Q: How can an antibody fit a surface where hydrophobic side chains lie among acids, arginines and exposed backbone? The target is cobalt-precorrin 5A hydrolase/precorrin-3B C17-methyltransferase from Pseudomonadota, and the binder is an Fv, numbered sequentially along each chain.

Target: MTGITFDNSRRHVLGLGCERGTPPDEVMALAAEVLSLGGLVPDELAAIASIDGRAGEPAIVEAARHFGVPLLFFSAARLEEETPRLKNPSDIVFSQVGCHGVAESAALAVCGCNAELAVPKIKSAHATAAIARMRLQKE

Starting design: VH: QVQLVQSGAEVKKPGASVKVSCKGSGYTFIAYFLHWVRQAPGQRLEWIGEIMPQARITKYNQKFKGRVTLTVDISASTAYMELSSLRSEDTAVYYCARGGRFASAGIWGQGTLVTVSS VL: DVVMTQSPLSLPVTPGEPASISCRSSQSLLDIFGINNLNWYLQKPGQSPQLLIYGASKRASGVPDRFSGSGSGTDFTLKISRVEAEDVGVYYCMQSREYPYTFGQGTKVEIK

Co-folded model of the target and the binder:
Amino acid sequence: MTGITFDNSRRHVLGLGCERGTPPDEVMALAAEVLSLGGLVPDELAAIASIDGRAGEPAIVEAARHFGVPLLFFSAARLEEETPRLKNPSDIVFSQVGCHGVAESAALAVCGCNAELAVPKIKSAHATAAIARMRLQKE
Amino acid sequence: QVQLVQSGAEVKKPGASVKVSCKGSGYTFIAYFLHWVRQAPGQRLEWIGEIMPQARITKYNQKFKGRVTLTVDISASTAYMELSSLRSEDTAVYYCARGGRFASAGIWGQGTLVTVSS
Amino acid sequence: DVVMTQSPLSLPVTPGEPASISCRSSQSLLDIFGINNLNWYLQKPGQSPQLLIYGASKRASGVPDRFSGSGSGTDFTLKISRVEAEDVGVYYCMQSREYPYTFGQGTKVEIK
Repeated sequence: MTGITFDNSRRHVLGLGCERGTPPDEVMALAAEVLSLGGLVPDELAAIASIDGRAGEPAIVEAARHFGVPLLFFSAARLEEETPRLKNPSDIVFSQVGCHGVAESAALAVCGCNAELAVPKIKSAHATAAIARMRLQKE
Repeated sequence: QVQLVQSGAEVKKPGASVKVSCKGSGYTFIAYFLHWVRQAPGQRLEWIGEIMPQARITKYNQKFKGRVTLTVDISASTAYMELSSLRSEDTAVYYCARGGRFASAGIWGQGTLVTVSS
Repeated sequence: DVVMTQSPLSLPVTPGEPASISCRSSQSLLDIFGINNLNWYLQKPGQSPQLLIYGASKRASGVPDRFSGSGSGTDFTLKISRVEAEDVGVYYCMQSREYPYTFGQGTKVEIK
């Protein structure tokens, strides 16, 4: 478990990917776009996730600071485990980082097996975003 | 429960440095920003800066640039604020606070009084 | 730096009365997500600040519903519908839209 608390009002995870040096404003604009596509308000985010190679990337860190949610990073190997569930796998991403997706995979990885993609990957010039949703189970 | 526990009060002379610690417990330390804020006697709160522990990415209020350094020891779940070249106007209570929604801060340390006097 | 201006700076109240505190910013605090990056804190005597309101209007966990925030852009208001003895202290607004984050002067609320 990632230690993330999910409930009916807070069950979405924003997955982000970007090239090194991507302007923070580009990632923030993409985050706004992906939330709008999902019909979501920012307060509905429970976490942000990305690949561990971007743990020091200002654009990713700035997004997490703004939303004020936990920021989680996963290895390429862990993200590759999510590949069967991706809507937008990429051989180019695989050749560069060792997994077929970052944004979709990271969002799914936080939510675990009871997750679905709420918004499949969208992209900007240098960044990607996706949203996963935790399916909440009754007792 | 989420807690931030700060080091004890300090008395320093002008020109010295002080290093205040802030130990976090009850949450995933590396996943949240920490802010530092101070309050001189009778004055408003003043933001000093922030650090993201995992990335060690910092932002500083330009007022303090060159005199403040924010660091972390992840294995100890502890953040530090060091302020150098102390002056009497640096006398204040120094707080750490865990960042939350839209850069608000819902969890605060108890504060550390730093007194700078000759 | 974004200048935050509160009024009044001193607000004596009788328990059970409403209270209202104004905060104005020198720049709009509205972001591209539609969130106003304006927060309200209460600092009770001898205590650390505590968060009351974030995003201009959202109550922090555990904050009684007698506290409410409103406003957008550059003009914001904190209301206490019925002041209680435990509400005395200094209230600060804070903007988190632009670095450096900045606070208002504070409004001291006292029972009279």

A: Every structure here, and every gain, loss or tie, is a computed estimate rather than a measurement.

Q: The first mutant is heavy-chain A55S + A105L. The first alanine grazes target A55, G56 and V61, while the second has no lasting contact. Would it bind less well than the start?

A: No, it is predicted to bind better, so both swaps stay. Serine grazes the same residues, leucine makes no stable contact, and heavy-chain E50 loses its salt bridge to target R65. These contacts don't explain the gain.

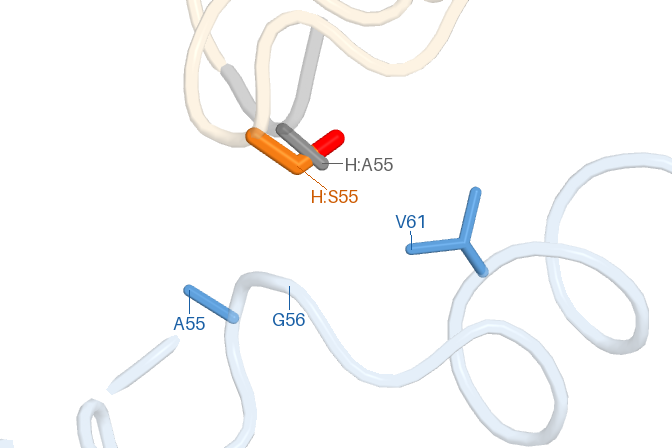
Heavy-chain A55S, with the old side chain gray, the new one orange, and target A55, G56 and V61 blue. Here and below, any dashes link polar atoms that lie close in one sampled model; only those that persist from model to model count as bonds in the text.

Q: In heavy-chain A103R + light-chain Y54F, the alanine brushes target R65, H66 and G68, and the tyrosine currently has no stable contact. Would this improve on the best design so far?

A: No, it is a predicted setback. Heavy-chain E50 regains its salt bridge, but light-chain Y101 loses its hydrogen bond to target R65. The new arginine lies against target R65 and H66, perhaps crowding positive charges together.

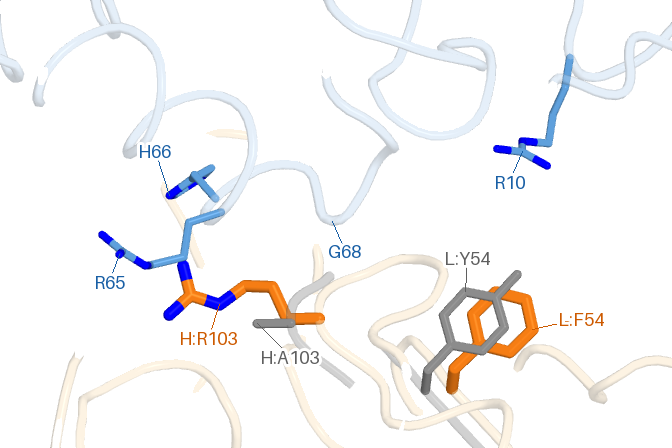
Heavy-chain A103R + light-chain Y54F with target R10, R65, H66 and G68.

Q: Take heavy-chain R101S + light-chain F33R + K58N. The arginine touches target R10 and the D43 backbone, and the lysine pairs with D43. The phenylalanine nestles among target M28, A31, A32, L35, P42, H66 and F67. Good or bad for binding?

A: Bad; predicted binding drops sharply. No reliable pose emerges, so new contacts are unknown. Putting a charge into that largely hydrophobic patch is one plausible cause.

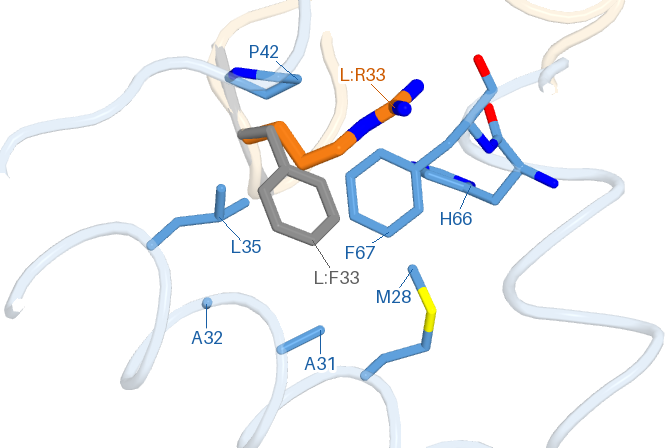
Light-chain F33R, overlaid on the earlier pose, with target M28, L35, P42 and F67.

Q: In heavy-chain T28I + M52F + G99N, threonine hydrogen-bonds to the target T2 backbone, methionine rests on target V61 and L71, and glycine has no settled contact. Would binding weaken?

A: No, it strengthens in the prediction, and all three carry forward. Isoleucine gives up the hydrogen bond, but phenylalanine keeps methionine's partners and adds target F73. Asparagine bonds to the target R65 backbone, and heavy-chain S55 to that of target A55. Broader hydrophobic coverage may help, though no swap is isolated.

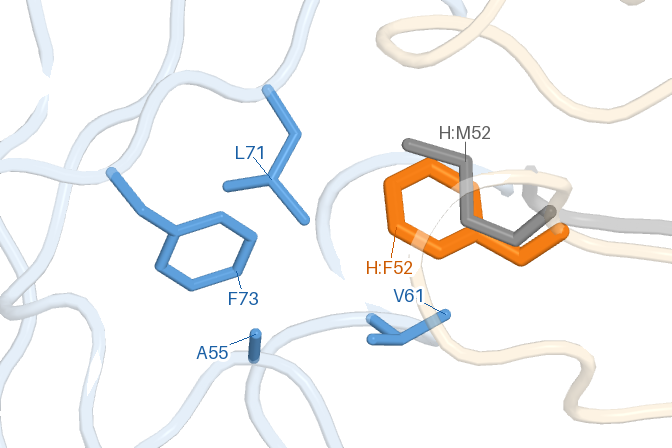
Heavy-chain M52F with target V61, L71 and F73.

Q: Next is heavy-chain F102G + light-chain N37L + Y99W. Phenylalanine touches target P42 and D43, with backbone bonds to H66 and F67. Asparagine skims target H66, and tyrosine hydrogen-bonds to target R65. Is switching an improvement?

A: Yes, a predicted improvement, making this the best design so far. Glycine and leucine make only glancing contacts, tryptophan lies against target E62 and R65, and heavy-chain A103 settles onto target H66. Light-chain K58 loses target D43. Removing the ring may let the heavy-chain loop sit better, but the credit can't be divided.

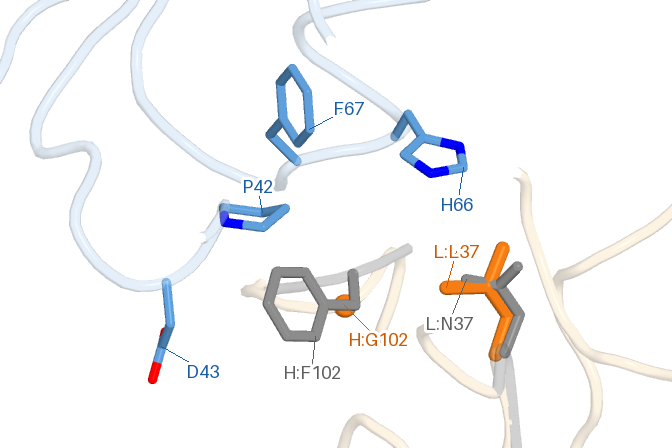
Heavy-chain F102G + light-chain N37L with target P42, D43, H66 and F67.

Q: Consider heavy-chain N99D + A103Q + light-chain F33I. Asparagine and alanine bond to the backbone of target R65 and H66 respectively, and phenylalanine covers the hydrophobic patch. Good idea or bad?

A: Bad, with a large fall in computed affinity. Glutamine hydrogen-bonds to target H66, but aspartate hardly reaches R65, and isoleucine holds only target M28 and A32. A smaller hydrophobic side chain probably leaves too much of the patch uncovered.

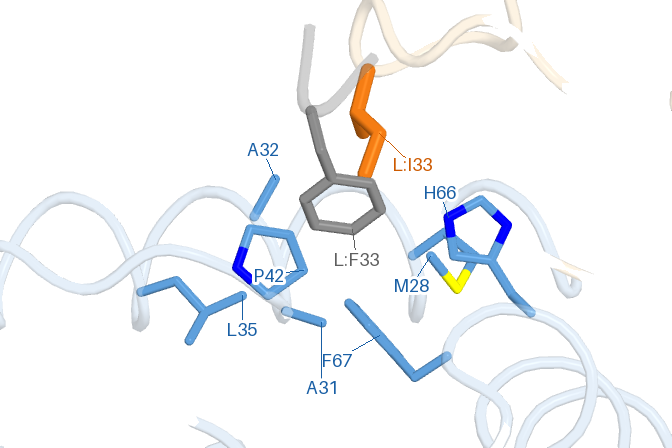
Light-chain F33I with target M28, A32, L35 and F67.

Q: In heavy-chain E50D + Q54L + A103S, glutamate now pairs with target R65, glutamine leans on target F73, and alanine sits against target H66. Would this bind less well?

A: No, about as well, by prediction. Aspartate keeps the salt bridge, leucine keeps target F73, and serine bonds to the target H66 backbone. Each seems to preserve the old role, though some light-chain contacts lapse. The swaps aren't kept.

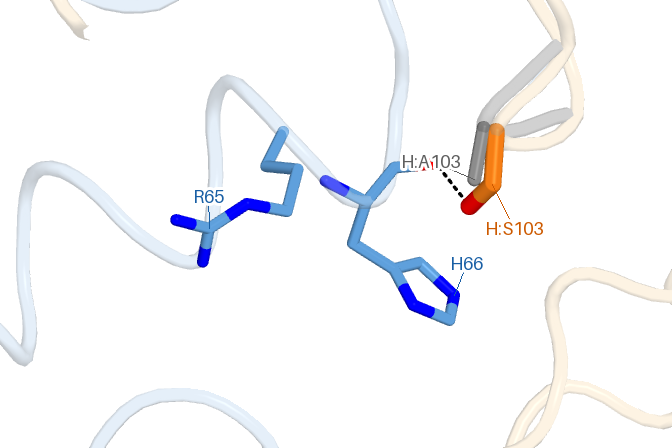
Heavy-chain A103S with target R65 and H66.

Q: Heavy-chain E50W + light-chain F33V + I35V replaces that glutamate, the ring on the hydrophobic patch, and an isoleucine brushing target P42. Would it improve the design?

A: No, the modelled result is a setback. Tryptophan touches target V61 and R65 but cannot form a salt bridge. Both valines reach target P42, yet light-chain V33 misses target M28, A31, L35 and H66. Lost coverage, lost charge pairing or both may be responsible.

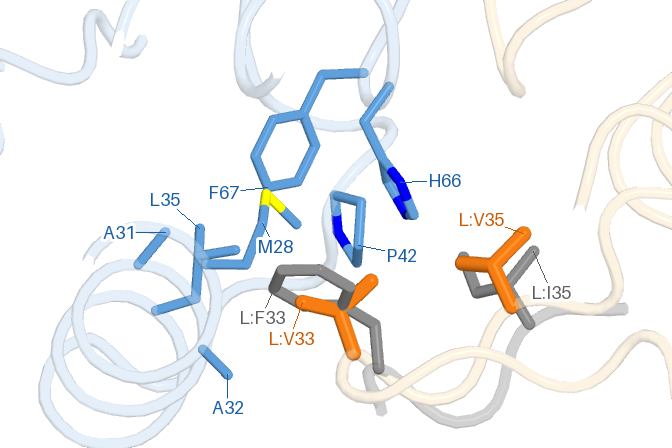
Light-chain F33V + I35V with target M28, A32, P42 and F67.

Q: With heavy-chain F52K + G100S, the old ring spans target V61, L71 and F73, and glycine skims target F67 and G68. Does binding benefit or suffer?

A: It is predicted to suffer greatly. Lysine loses target F73, serine still only skims, and heavy-chain S55 and N99 lose their bonds to the target backbone, although others form nearby. A charge probably suits this nonpolar surface poorly.

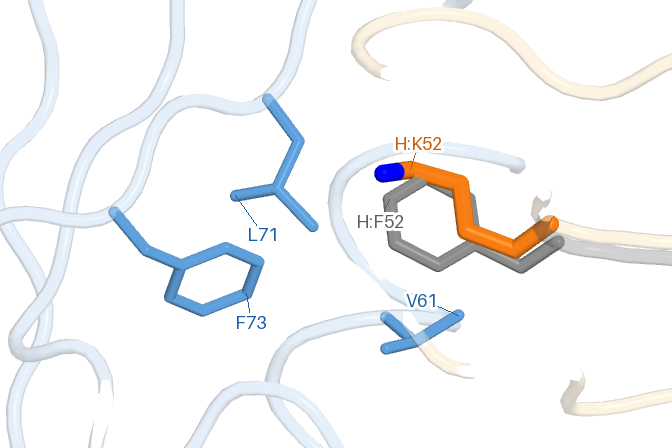
Heavy-chain F52K with target V61, L71 and F73.

Q: In heavy-chain A31G + R101D, alanine touches target P70 and bonds to the L71 backbone. Arginine lies against target R10 despite their like charges, pairs with target D43, and bonds to the D43 and L45 backbone. Would binding be weaker?

A: Yes, far weaker in the prediction. Aspartate pairs with target R10 but faces the negative D43 and loses the backbone bonds. Glycine keeps target L71 and loses P70. Satisfying target D43 and the nearby backbone may matter more than pairing with R10.

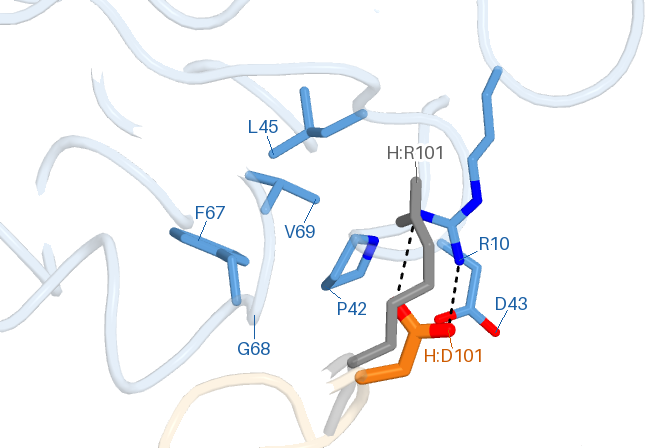
Heavy-chain R101D with target R10, D43 and L45.

Q: Heavy-chain F33L + N99G + light-chain W99L changes three residues touching target R65. The phenylalanine also meets target V61, and the tryptophan target E62. Is this a step up?

A: No, it is a sideways move in predicted binding and isn't adopted. Heavy-chain L33 keeps both partners, glycine loses the backbone bond, and light-chain L99 keeps only target R65. Leucine seems to supply enough packing at both sites.

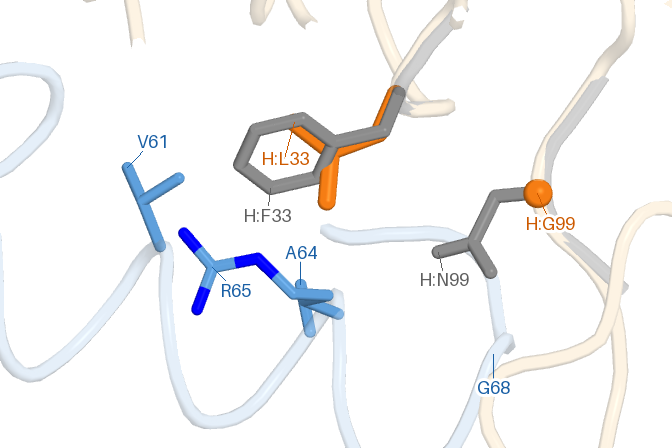
Heavy-chain F33L + N99G with target V61, A64, R65 and G68.

Q: Heavy-chain I30T + N99G + light-chain W99L repeats two swaps beside target R65 and changes an isoleucine with no regular contact. Good or bad?

A: Neither; expected binding holds steady, and the best design so far stands. Threonine makes no lasting contact either, and the repeated swaps shed the same contacts, which again look dispensable.

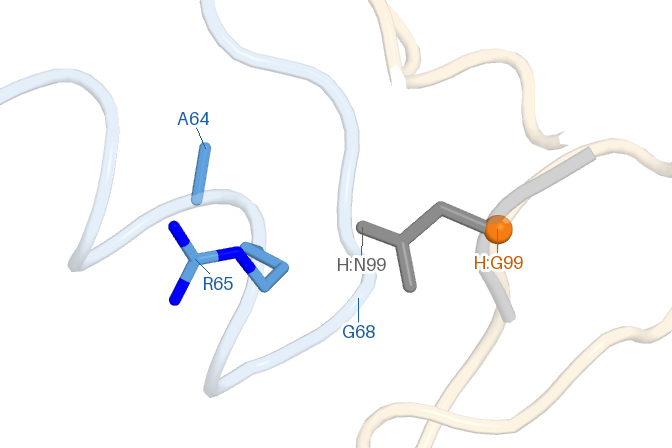
Heavy-chain N99G with target A64, R65 and G68.

Q: Heavy-chain N99A + light-chain W99L alters just those two neighbours of target R65. Would it bind less well?

A: No, its computed binding is similar, and it isn't kept. Alanine has no persistent contact, while leucine stays on target R65. The asparagine's hydrogen bond apparently adds little here.

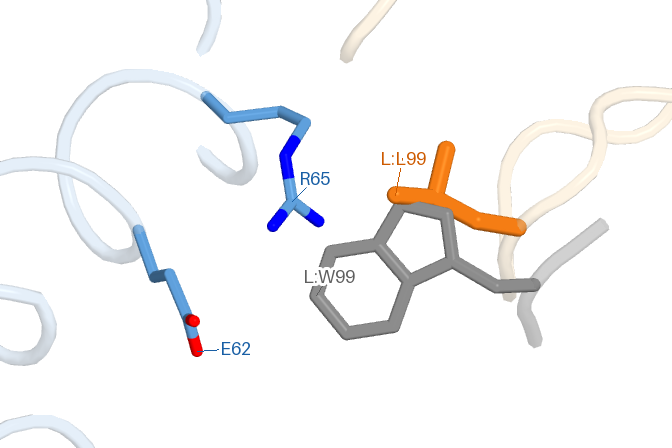
Light-chain W99L with target E62 and R65.

Q: In heavy-chain Q54H + G100N + light-chain W99F, glutamine touches target F73, glycine grazes target F67 and G68, and tryptophan covers target E62 and R65. Would switching help?

A: No, it is a predicted tie, so nothing carries forward. Histidine and asparagine keep the old contacts, and phenylalanine retains target R65. These positions seem fairly tolerant.

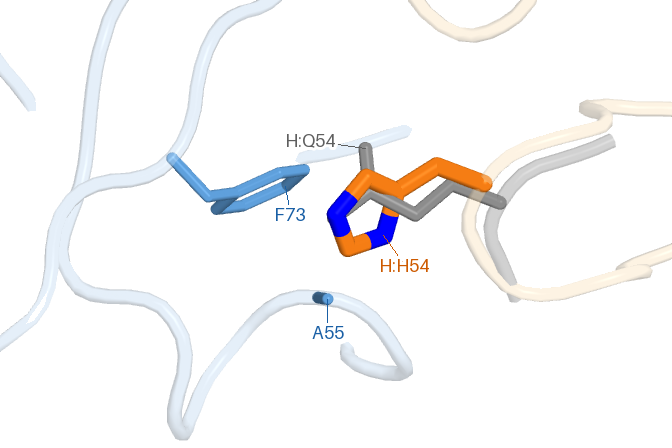
Heavy-chain Q54H with target A55 and F73.

Q: In light-chain D31Q + I32A + W99E, aspartate hydrogen-bonds to target H66, isoleucine touches target M28 and A32, and tryptophan meets target E62 and R65. Good idea or bad?

A: Bad; modelled affinity falls steeply. Glutamine touches target H66 without the hydrogen bond, alanine loses contact, and glutamate sits near the like charge of target E62. Repulsion and lost packing probably combine.

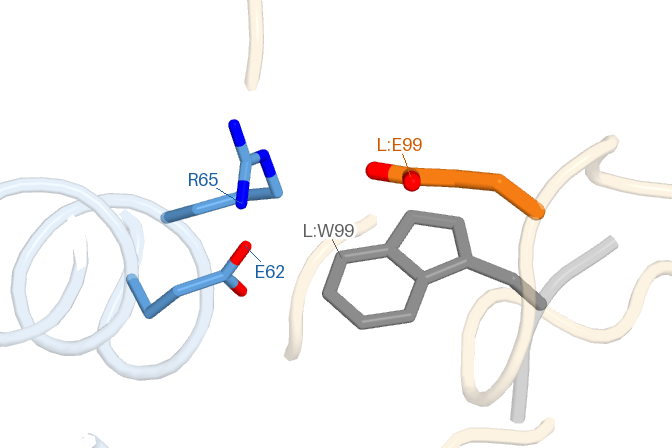
Light-chain W99E with target E62 and R65.

Q: Which design comes out best overall?

A: The one carrying heavy-chain T28I + M52F + A55S + G99N + F102G + A105L and light-chain N37L + Y99W. It is predicted to bind far better than the start, with a confidently modelled interface.

Its sequence: VH: QVQLVQSGAEVKKPGASVKVSCKGSGYIFIAYFLHWVRQAPGQRLEWIGEIFPQSRITKYNQKFKGRVTLTVDISASTAYMELSSLRSEDTAVYYCARNGRGASLGIWGQGTLVTVSS VL: DVVMTQSPLSLPVTPGEPASISCRSSQSLLDIFGINLLNWYLQKPGQSPQLLIYGASKRASGVPDRFSGSGSGTDFTLKISRVEAEDVGVYYCMQSREWPYTFGQGTKVEIK

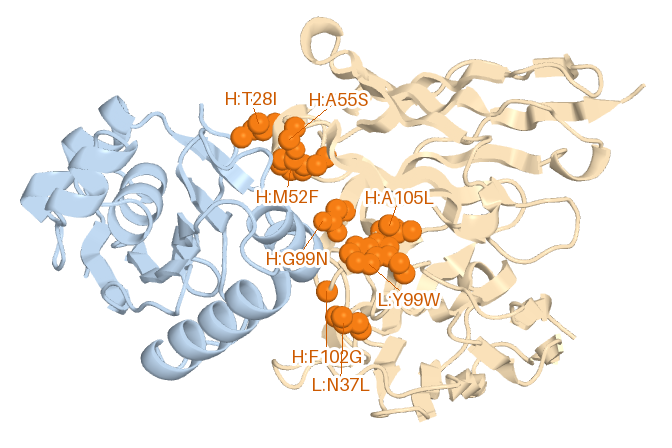
The final complex, with the target pale blue, the binder pale orange, and side chains changed from the start as orange spheres.

Q: What does this target want from a binder?

A: The predictions favor two aromatic anchors: light-chain F33 on the patch around target M28, L35 and F67, and heavy-chain F52 across target V61, L71 and F73. They also favor heavy-chain R101 reaching target D43 and nearby backbone, an acid at heavy-chain position 50 for target R65, and small residues at heavy-chain positions 102 and 103. Light-chain D31 and I32 look worth keeping, for a hydrogen bond and hydrophobic contact respectively. Heavy-chain positions 33, 54 and 99 are more forgiving, and light-chain position 99 accepts leucine or an aromatic ring.

Because the swaps come in groups, each preference is an inference. The predictions argue against charging either anchor, shrinking light-chain F33, putting a long side chain at heavy-chain position 103, or placing an acid beside target D43 or E62.